# Side-chain replacements in an antibody Fv against a Colwelliaceae DUF3718 protein

The site on this DUF3718 domain-containing protein from Colwelliaceae posed a mixed chemical problem. Its helices and loops carried long, flexible lysines and arginines beside small hydrophobic patches, and a binder had to accommodate both.

Target sequence: MKVTYYIVFFVFTYTLLPTPSYAFNISKNICEYIAADDKKRLRKLLKQNRLKLRKLFTHISCNADNMLIFAAKRKTNKVGELLVKKLPKEVLKEHLAETESLSPEIATLIKERIK

Starting Fv: VH: DVQLQESGPSLVKPSQTLSLTCSVTGDTRGVFGWSWIRKFPGNRLEYMGYVAKDGETGYNPSLKSRISITRDTSKNQYYLDLNSVTTEDTATYYCANDDSDYWGQGTLVTVSA VL: DIVLTQSPATLSVTPGNSVSLSCRASQSVLKLLHWYQQKSHESPRLLIKFASTLESGIPSRFSGSGSGTDFTLSINSVETEDFGMYFCQQGLSDPDTFGGGTKLEIK

Predicted starting complex, target first:
């Protein structure tokens, strides 16, 4: 009984688990680098893959937040600086008020950029 | 709604510069930039580049030495200049917003001696 | 550059039947894959954005699926107005690229 259960459970679990179909786990890495305030790895990821941050911004969510709000909530200022430098000014203007309530430091960078 | 319309010459000689204008009307509040796309004979589409509202540009590397995209925000006009054209640049040229929700009607440009 | 390969190149269908169009990317584009329809003498029209999101005003018989490298546009019960060219486009990596197109034609 234990051996039969183990064999069935192992096969069942293995065959039912979604396999990553992704050769490239971009969204997970982006959120992890933002959470870790890892500006260098984030910048490298964007450059090496020729990624358009303005396109990613509308599509990537980190814990149900967009990248800018996620950085502001976590107060990850090095990544916040990179995001403020790279995002379109219109996106920054749209999120300034919410960002200011979460991180005055990142909001100051936005204000300087959109001046 | 946003409306775009391309204008410019329909015939350009080899080695000349192809210059097109995109005229934009309507509500542009949600638009972050404008792009140029062309369709070759045989139905191949090529993204040429963009200009953002703040003036930032990005060009297809295959065209980078020959292409310039500029804007005149006071006229709501956006311009494509493609230098040193050859017959291989014969295509229908479209302008579109950056999200490609809105496209102009397209203008056919023939490059011929 | 990311190459998008569409298949079949031409698809002949009797109105009322359903079809599926394939787009395969040379590397992952996540879900940043968009579908356009272009009828003769018209501009491209966005149908599906982000692999599966139906654009406003597009009939519900159109649907999209996939992520990563393999994407499908499905048309349930093809109507005569659906004949034309269909293109996929990736917007993740510069430069944006388009597939070679699938021509949907009457059988």
């Amino acid at each position: 009984m234990k051996v039969t259960y183990y064999i069935v459970f192992f096969v069942f679990t293995y065959t039912l688990l979604p396999t990553p179909s992704y050769a490239f786990n971009i969204s997970k890495n982006i959120c992890e680098y933002i959470a870790a305030d890892d500006k260098k790895r984030l910048r490298k990821l964007l450059k090496q893959n020729r990624l358009k941050l303005r396109k990613l911004f509308t599509h990537i969510s980190c814990n149900a937040d967009n990248m800018l709000i996620f950085a502001a909530k976590r107060k990850t200022n090095k990544v916040g600086e990179l995001l403020v430098k790279k995002l379109p000014k219109e996106v920054l203007k749209e999120h300034l008020a919410e960002t200011e309530s979460l991180s005055p430091e990142i909001a100051t960078l936005i204000k300087e950029r959109i001046k | 709604d946003v409306q775009l319309q391309e204008s410019g010459p329909s015939l350009v000689k080899p080695s000349q510069t192809l210059s097109l204008t995109c005229s934009v009307t309507g509500d542009t509040r949600g638009v972050f930039g404008w792009s140029w796309i062309r369709k070759f004979p045989g139905n191949r589409l090529e993204y040429m580049g963009y200009v953002a509202k703040d003036g930032e540009t990005g060009y297809n590397p295959s065209l980078k030495s020959r292409i310039s995209i500029t804007r005149d925000t006071s006229k709501n006009q956006y311009y494509l200049d493609l230098n040193s054209v050859t017959t291989e640049d014969t295509a229908t040229y479209y302008c579109a917003n950056d999200d490609s929700d809105y496209w102009g009607q397209g203008t056919l440009v023939t490059v011929s001696a | 550059d990311i190459v998008l390969t569409q298949s079949p190149a031409t698809l002949s269908v009797t109105p009322g039947n359903s079809v599926s169009l394939s787009c395969r990317a040379s590397q992952s584009v996540l879900k940043l894959l968009h579908w356009y329809q272009q009828k003769s003498h018209e501009s491209p029209r966005l149908l599906i954005k982000f692999a599966s999101t139906l654009e406003s005003g597009i009939p519900s018989r159109f649907s999209g699926s996939g992520s990563g490298t393999d994407f499908t546009l499905s048309i349930n019960s093809v109507e005569t107005e659906d004949f034309g060219m269909y293109f996929c486009q990736q917007g993740l990596s510069d430069p944006d690229t388009f597939g070679g197109g699938t021509k949907l034609e009457i059988k």

Residues are numbered sequentially along each chain, without an antibody numbering scheme. All structures and effects reported here are predictions from a structural model, plausible but never tested experimentally.

## Heavy-chain F32W/Y50R and light-chain L92F

The starting design, the initial running best, had no reliable placement on the target, so its contacts were unknown. The first candidate combined heavy-chain F32W/Y50R with light-chain L92F, adding bulk and a positive charge. Predicted binding was weaker. This candidate could not be placed either, leaving the loss unexplained, and the starting design was kept.

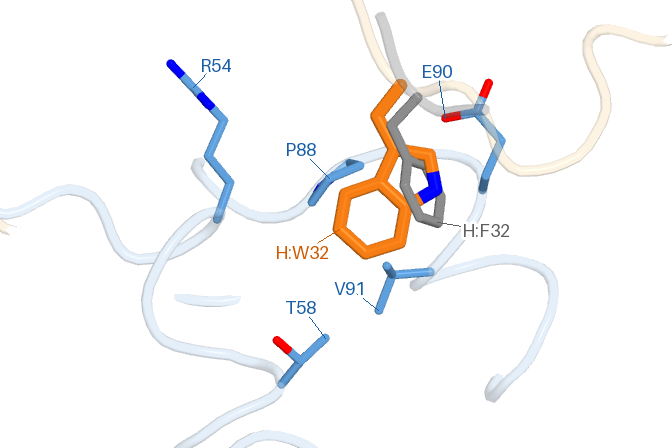
Heavy-chain F32W, with the old side chain in gray, the new one in orange, and target R54, P88, E90 and V91 in blue. Throughout, dashed lines are the polar contacts of just the one model drawn; some don't hold up in repeat predictions, and the text doesn't count them.

## Heavy-chain D54E and light-chain S93A

Heavy-chain D54E lengthened an acidic side chain in CDR-H2, and light-chain S93A removed a hydroxyl in CDR-L3. The candidate was predicted to bind much more tightly and became the running best.

A defined complex emerged. Heavy-chain E54 formed a salt bridge with target R113, lay against target K89 and hydrogen-bonded to its backbone. Light-chain A93 only grazed target N49, R50 and L51. The extra methylene of glutamate plausibly brought the carboxylate within reach of its partners, although this comparison did not separate the replacements.

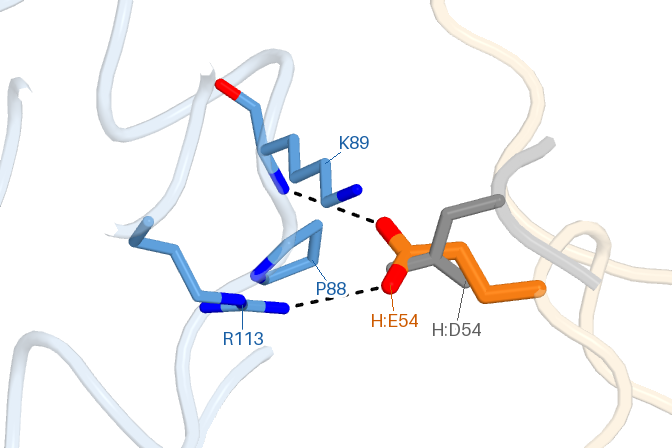
Heavy-chain D54E with target P88, K89 and R113.

## Heavy-chain F32Q and light-chain L32N

Amides replaced two hydrophobic residues: heavy-chain F32, which rested on target R54, P88 and V91, and light-chain L32, which lay against target K55 and H59. Predicted binding was greatly reduced, and the complex was no longer well defined. Lost nonpolar packing was a possible cause, but neither replacement could be blamed individually.

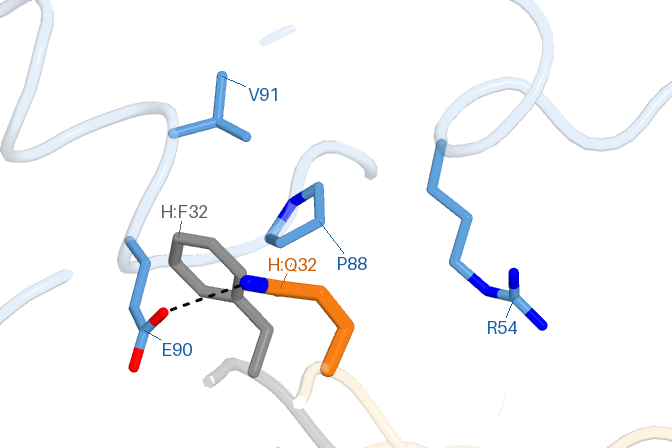
Heavy-chain F32Q with target R54, P88, E90 and V91.

## Heavy-chain D99K and light-chain P95I

Heavy-chain D99K reversed a CDR-H3 charge that paired with target R54 and K55, while light-chain P95I replaced a proline that brushed target R50. The predicted effect was strongly negative, and no reliable binding geometry remained. Lysine would probably be repelled by the aspartate's former partners, and losing proline may also have loosened CDR-L3.

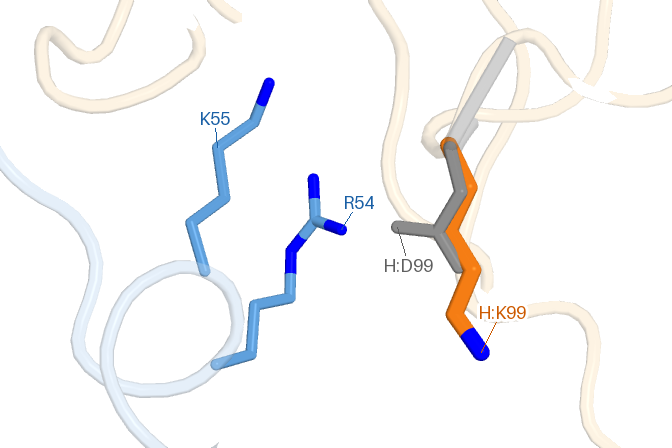
Heavy-chain D99K with target R54 and K55.

## Light-chain A93S

This replacement restored the original serine where alanine skimmed target N49, R50 and L51. Predicted binding was essentially unchanged, and alanine was retained. The serine hydrogen-bonded to the backbone of target N49, while the heavy-chain G30 backbone lost its bond to target E90. The neutral reversion pointed to heavy-chain D54E as the source of the earlier gain.

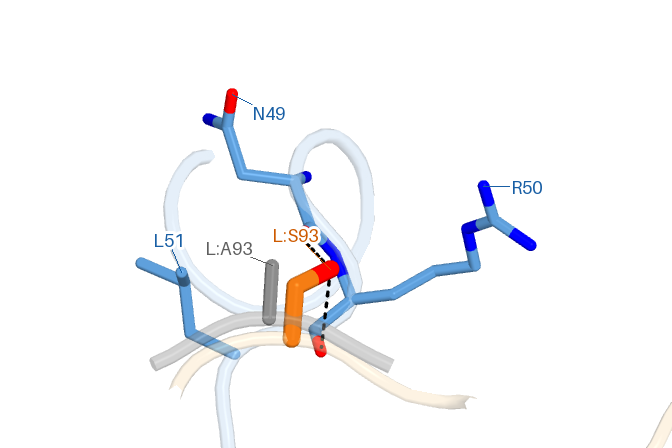
Light-chain A93S with target N49, R50 and L51.

## Heavy-chain K53R and light-chain L32V/L92Q

Heavy-chain K53R altered a residue in marginal contact with target E90. Light-chain L32V/L92Q replaced two leucines: L32 lay against target K55 and H59, while L92 met target L51 and L56 and shared a backbone hydrogen bond with target K52. The candidate was predicted to bind far more weakly and could not be placed reliably. Shortening one leucine and making the other polar may have undermined the light chain's packing.

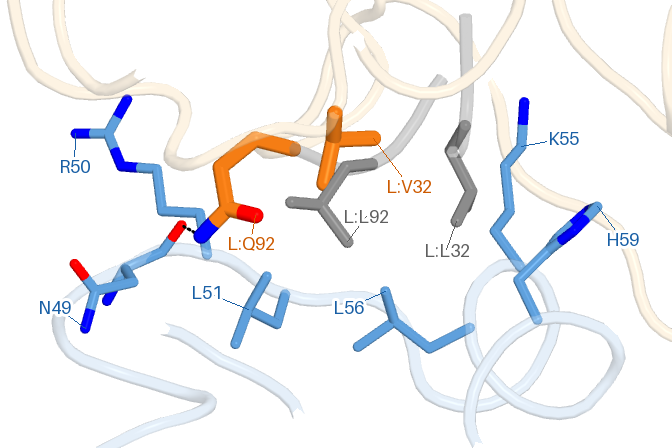
Light-chain L32V/L92Q with target L51, K55, L56 and H59.

## Light-chain G91D

Aspartate replaced a CDR-L3 glycine that scarcely reached target K52 and K55. Predicted binding was improved, and the replacement was carried forward. Light-chain D91 packed against target K55 and formed a salt bridge with it. The gain could have reflected that pairing, or simply a loop steadied by exchanging flexible glycine for a residue with a small side chain.

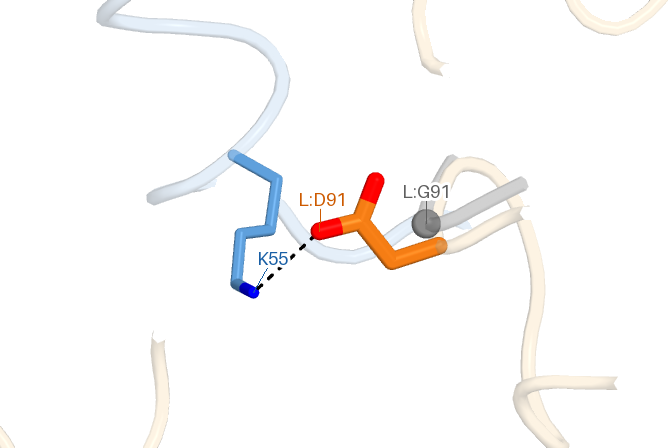
Light-chain G91D with target K55.

## Light-chain D91R/L92F/P95L

These replacements altered the aspartate paired with target K55, the leucine against target L51 and L56, and the proline near target R50. Predicted binding was much weaker, with no dependable model of the complex. Charge repulsion, crowding by phenylalanine and a changed loop shape were all plausible causes.

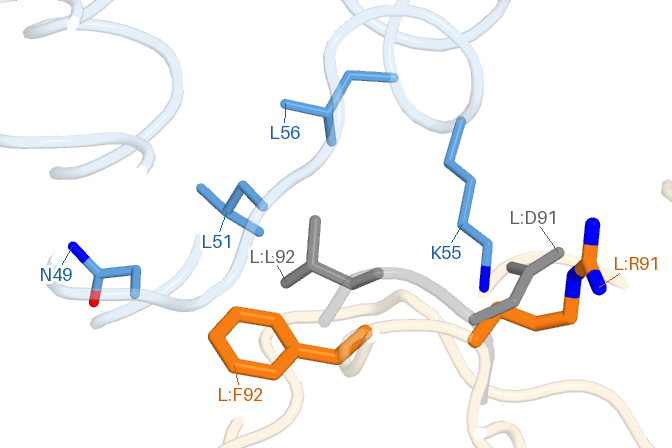
Light-chain D91R/L92F with target N49, L51, K55 and L56.

## Light-chain L92I

The leucine contacting target L51 and L56 was exchanged for its β-branched isomer. This candidate was predicted to bind more tightly and became the running best. Isoleucine kept the same packing partners and the backbone hydrogen bond with target K52, so the contacts did not explain the gain. Its shape may have suited the patch or the loop better.

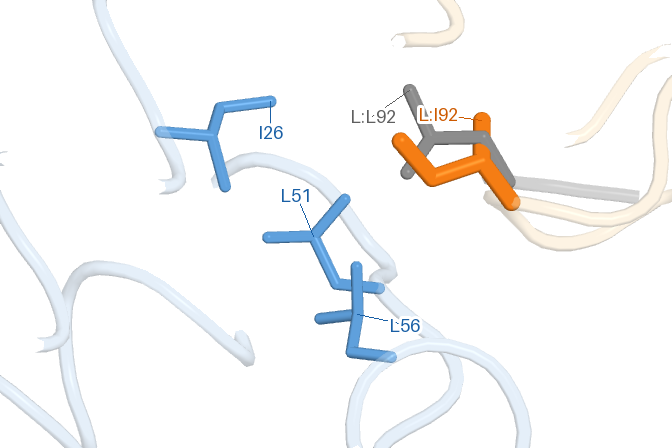
Light-chain L92I with target I26, L51 and L56.

## Heavy-chain F32Y/A52L/S100L

Of the three heavy-chain residues replaced, F32 rested on target R54, P88 and V91, whereas A52 and S100 made no persistent contact. The predicted effect was positive, and all three replacements entered the running best.

Heavy-chain Y32 covered target P88, E90 and V91, heavy-chain L52 reached target R54, and heavy-chain L100 made no lasting contact. Nearby, heavy-chain D98 gained a salt bridge to target K55 as heavy-chain D99 lost its bridge to target R54. Leucine packing along the arginine side chain may have helped, but no replacement was isolated.

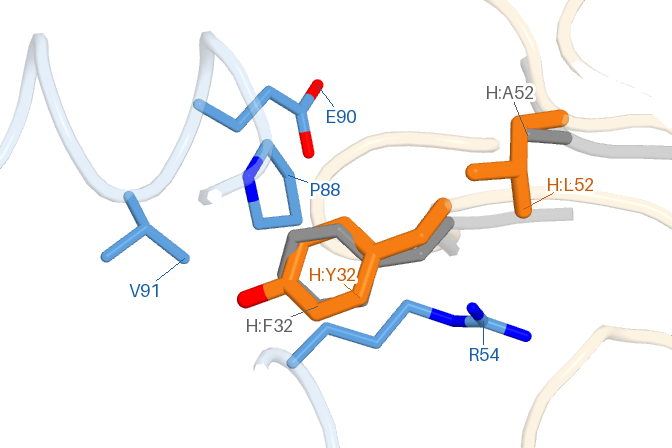
Heavy-chain F32Y/A52L with target R54, P88, E90 and V91.

## Heavy-chain Y59I and light-chain D96Y

Heavy-chain Y59I replaced a tyrosine that grazed target R50, and light-chain D96Y removed a carboxylate paired with target K52. Predicted binding was sharply reduced.

Heavy-chain I59 made no steady contact, while light-chain Y96 hydrogen-bonded to target R54 and leaned on target K55. Light-chain I92 lost its backbone bond to target K52, and light-chain L30 left target I60. The new contacts apparently could not offset the disruption around target K52.

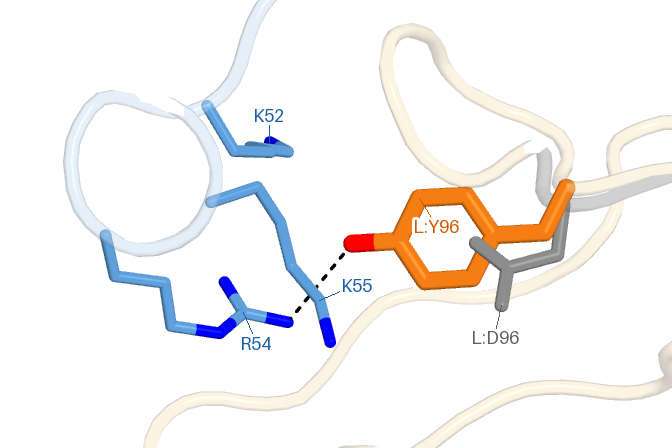
Light-chain D96Y with target K52, R54 and K55.

## Heavy-chain V31T/Y59K and light-chain P95Y

All three replaced residues made only glancing contacts: heavy-chain V31 with target E90, and heavy-chain Y59 and light-chain P95 with target R50. The candidate was predicted to bind much more weakly.

Heavy-chain T31 still brushed target E90, and heavy-chain K59 had no stable partner. Light-chain Y95 settled against target R50, but light-chain D94 lost a backbone hydrogen bond to that arginine and its packing against target K52, suggesting a distorted CDR-L3.

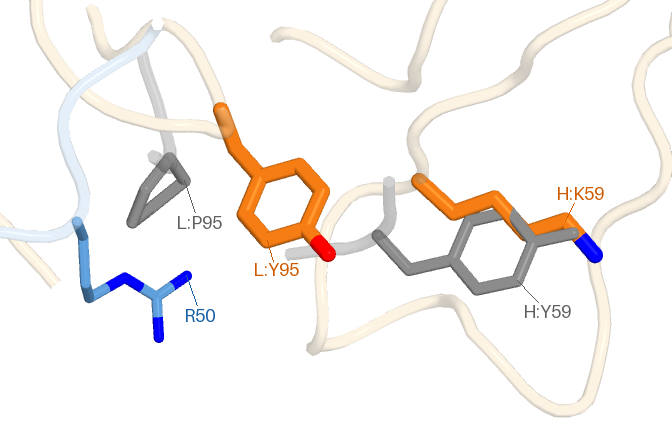
Light-chain P95Y and heavy-chain Y59K with target R50.

## Light-chain P95Y

Here the proline bordering target R50 was replaced alone. Predicted binding was again far weaker than for the running best.

The tyrosine packed against target R50, and light-chain D94 gained a salt bridge to it. New packing also joined heavy-chain E54 to target P88 and light-chain K31 to target H59. However, the backbone hydrogen bonds from light-chain D94 to target R50 and from heavy-chain G30 to target E90 disappeared. Proline probably mattered by shaping the loop, a role that added contacts did not replace.

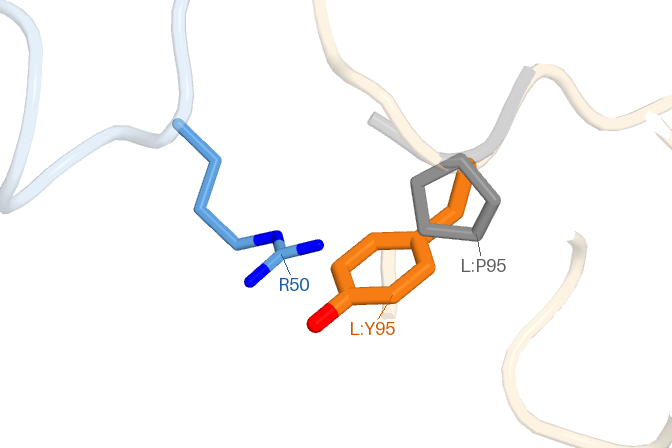
Light-chain P95Y with target R50.

## Heavy-chain Y32T/Y50R

Two heavy-chain tyrosines were replaced: Y32, which covered target P88, E90 and V91, and Y50, which lay against target R54. Predicted binding was about the same, and the running best stood.

Heavy-chain T32 lost contact, while heavy-chain R50 kept the packing despite the like charges of target K52 and R54 nearby. Light-chain D91 gained a backbone hydrogen bond to target K52, and heavy-chain G30 lost its bond to target E90. Neither ring appeared essential, although opposing effects may have cancelled.

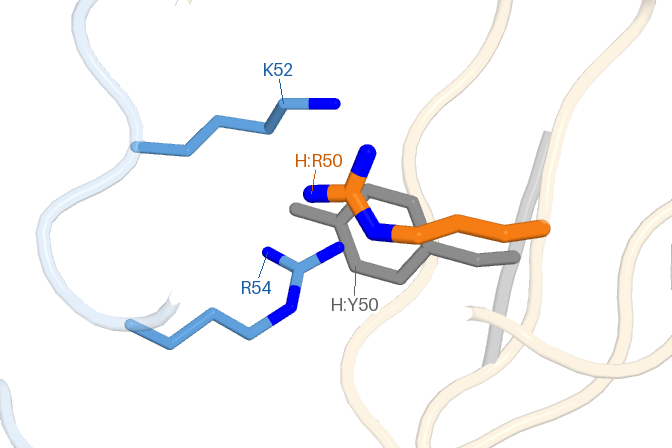
Heavy-chain Y50R with target K52 and R54.

## Heavy-chain Y32S

This candidate changed only the tyrosine over target P88, E90 and V91. The predicted effect was neutral, and tyrosine stayed. Serine made no steady contact, and the heavy-chain G30 bond to target E90 was lost again. The ring therefore seemed to contribute little in this background, which cast suspicion on light-chain L32N in its earlier pairing with heavy-chain F32Q.

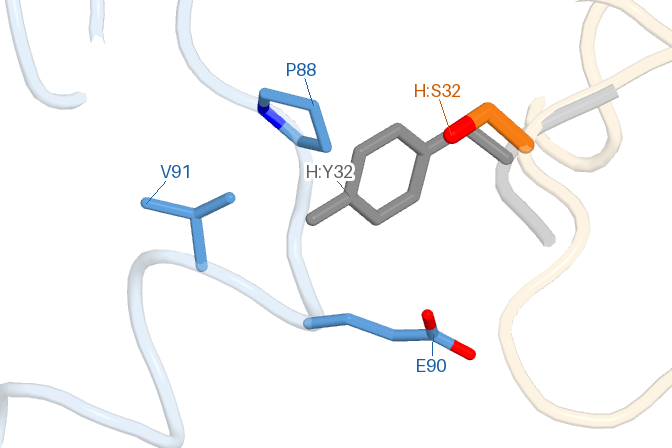
Heavy-chain Y32S with target P88, E90 and V91.

## Light-chain S28W

Tryptophan replaced a CDR-L1 serine that just reached target A23. Predicted binding was effectively unchanged, and the replacement was not adopted. The indole lay against target I26, but light-chain L30 lost its contact with target I60, so one hydrophobic contact may have been traded for another.

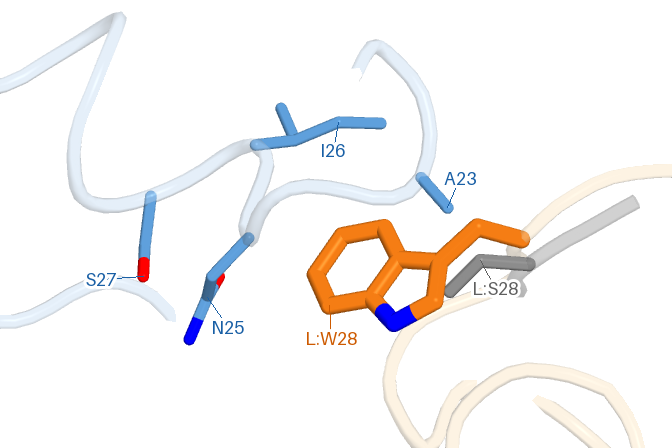
Light-chain S28W with target A23, N25, I26 and S27.

## Light-chain L30I/F50R/D94N

Before these replacements, light-chain L30 touched target I26 and I60, and light-chain F50 rested on target H59. Light-chain D94 made backbone hydrogen bonds with target R50 and both packed and paired with target K52. Predicted binding showed little change, leaving the running best in place.

Light-chain I30 kept only target I26, light-chain R50 added a hydrogen bond to target H59, and heavy-chain G30 lost its bond to target E90. Light-chain N94 gave up target K52 but preserved the backbone bonds, which may have mattered more than the charge.

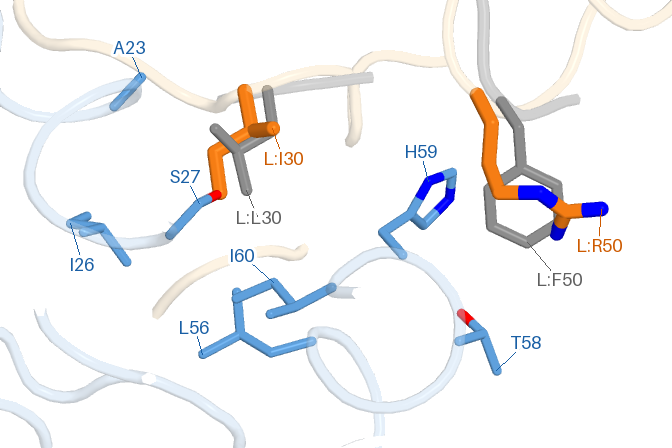
Light-chain L30I/F50R with target I26, H59 and I60.

## Light-chain D91S

Serine replaced the aspartate that packed and paired with target K55. Predicted binding was roughly unchanged, and aspartate was retained. Light-chain S91 lacked the salt bridge but made a backbone hydrogen bond to target K52. Either that bond compensated, or the earlier gain owed more to replacing glycine than to adding charge.

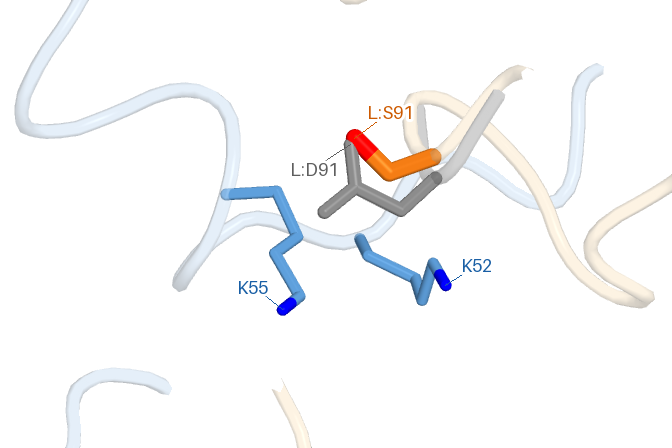
Light-chain D91S with target K52 and K55.

## The final design

The best design overall carried heavy-chain F32Y/A52L/D54E/S100L and light-chain G91D/L92I/S93A. It was predicted to bind far more tightly than the starting Fv, through a confidently modelled interface.

Final Fv: VH: DVQLQESGPSLVKPSQTLSLTCSVTGDTRGVYGWSWIRKFPGNRLEYMGYVLKEGETGYNPSLKSRISITRDTSKNQYYLDLNSVTTEDTATYYCANDDLDYWGQGTLVTVSA VL: DIVLTQSPATLSVTPGNSVSLSCRASQSVLKLLHWYQQKSHESPRLLIKFASTLESGIPSRFSGSGSGTDFTLSINSVETEDFGMYFCQQDIADPDTFGGGTKLEIK

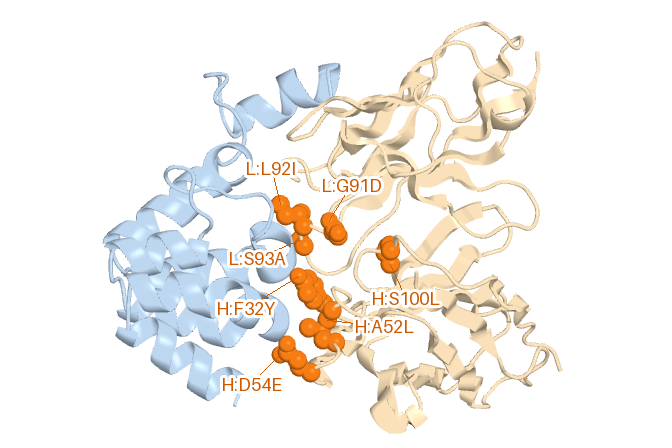
The final complex, with the target in pale blue, the binder in pale orange, and side chains that differ from the start as orange spheres.

## What the predictions favored

The predictions favored carboxylates facing the target's basic residues: heavy-chain E54 at target R113, heavy-chain D98 and D99 around target R54 and K55, and light-chain D96 at target K52. The evidence was clearest at heavy-chain position 54, where glutamate's reach appeared to matter. Light-chain position 91 accepted a small polar residue, either aspartate or serine.

They also favored isoleucine over leucine at light-chain position 92, against target L51 and L56, and probably leucine at light-chain position 32, against target K55 and H59. Light-chain P95 seemed to support the backbone hydrogen bonding between CDR-L3 and the target. Heavy-chain positions 32 and 50 and light-chain positions 28, 30, 50, 93 and 94 tolerated some change.

The changes to avoid were replacing that proline with a bulky residue and, on evidence from combined replacements only, reversing interface carboxylates, removing light-chain D96, or making light-chain positions 32 and 92 polar. Added contacts did not by themselves ensure stronger predicted binding.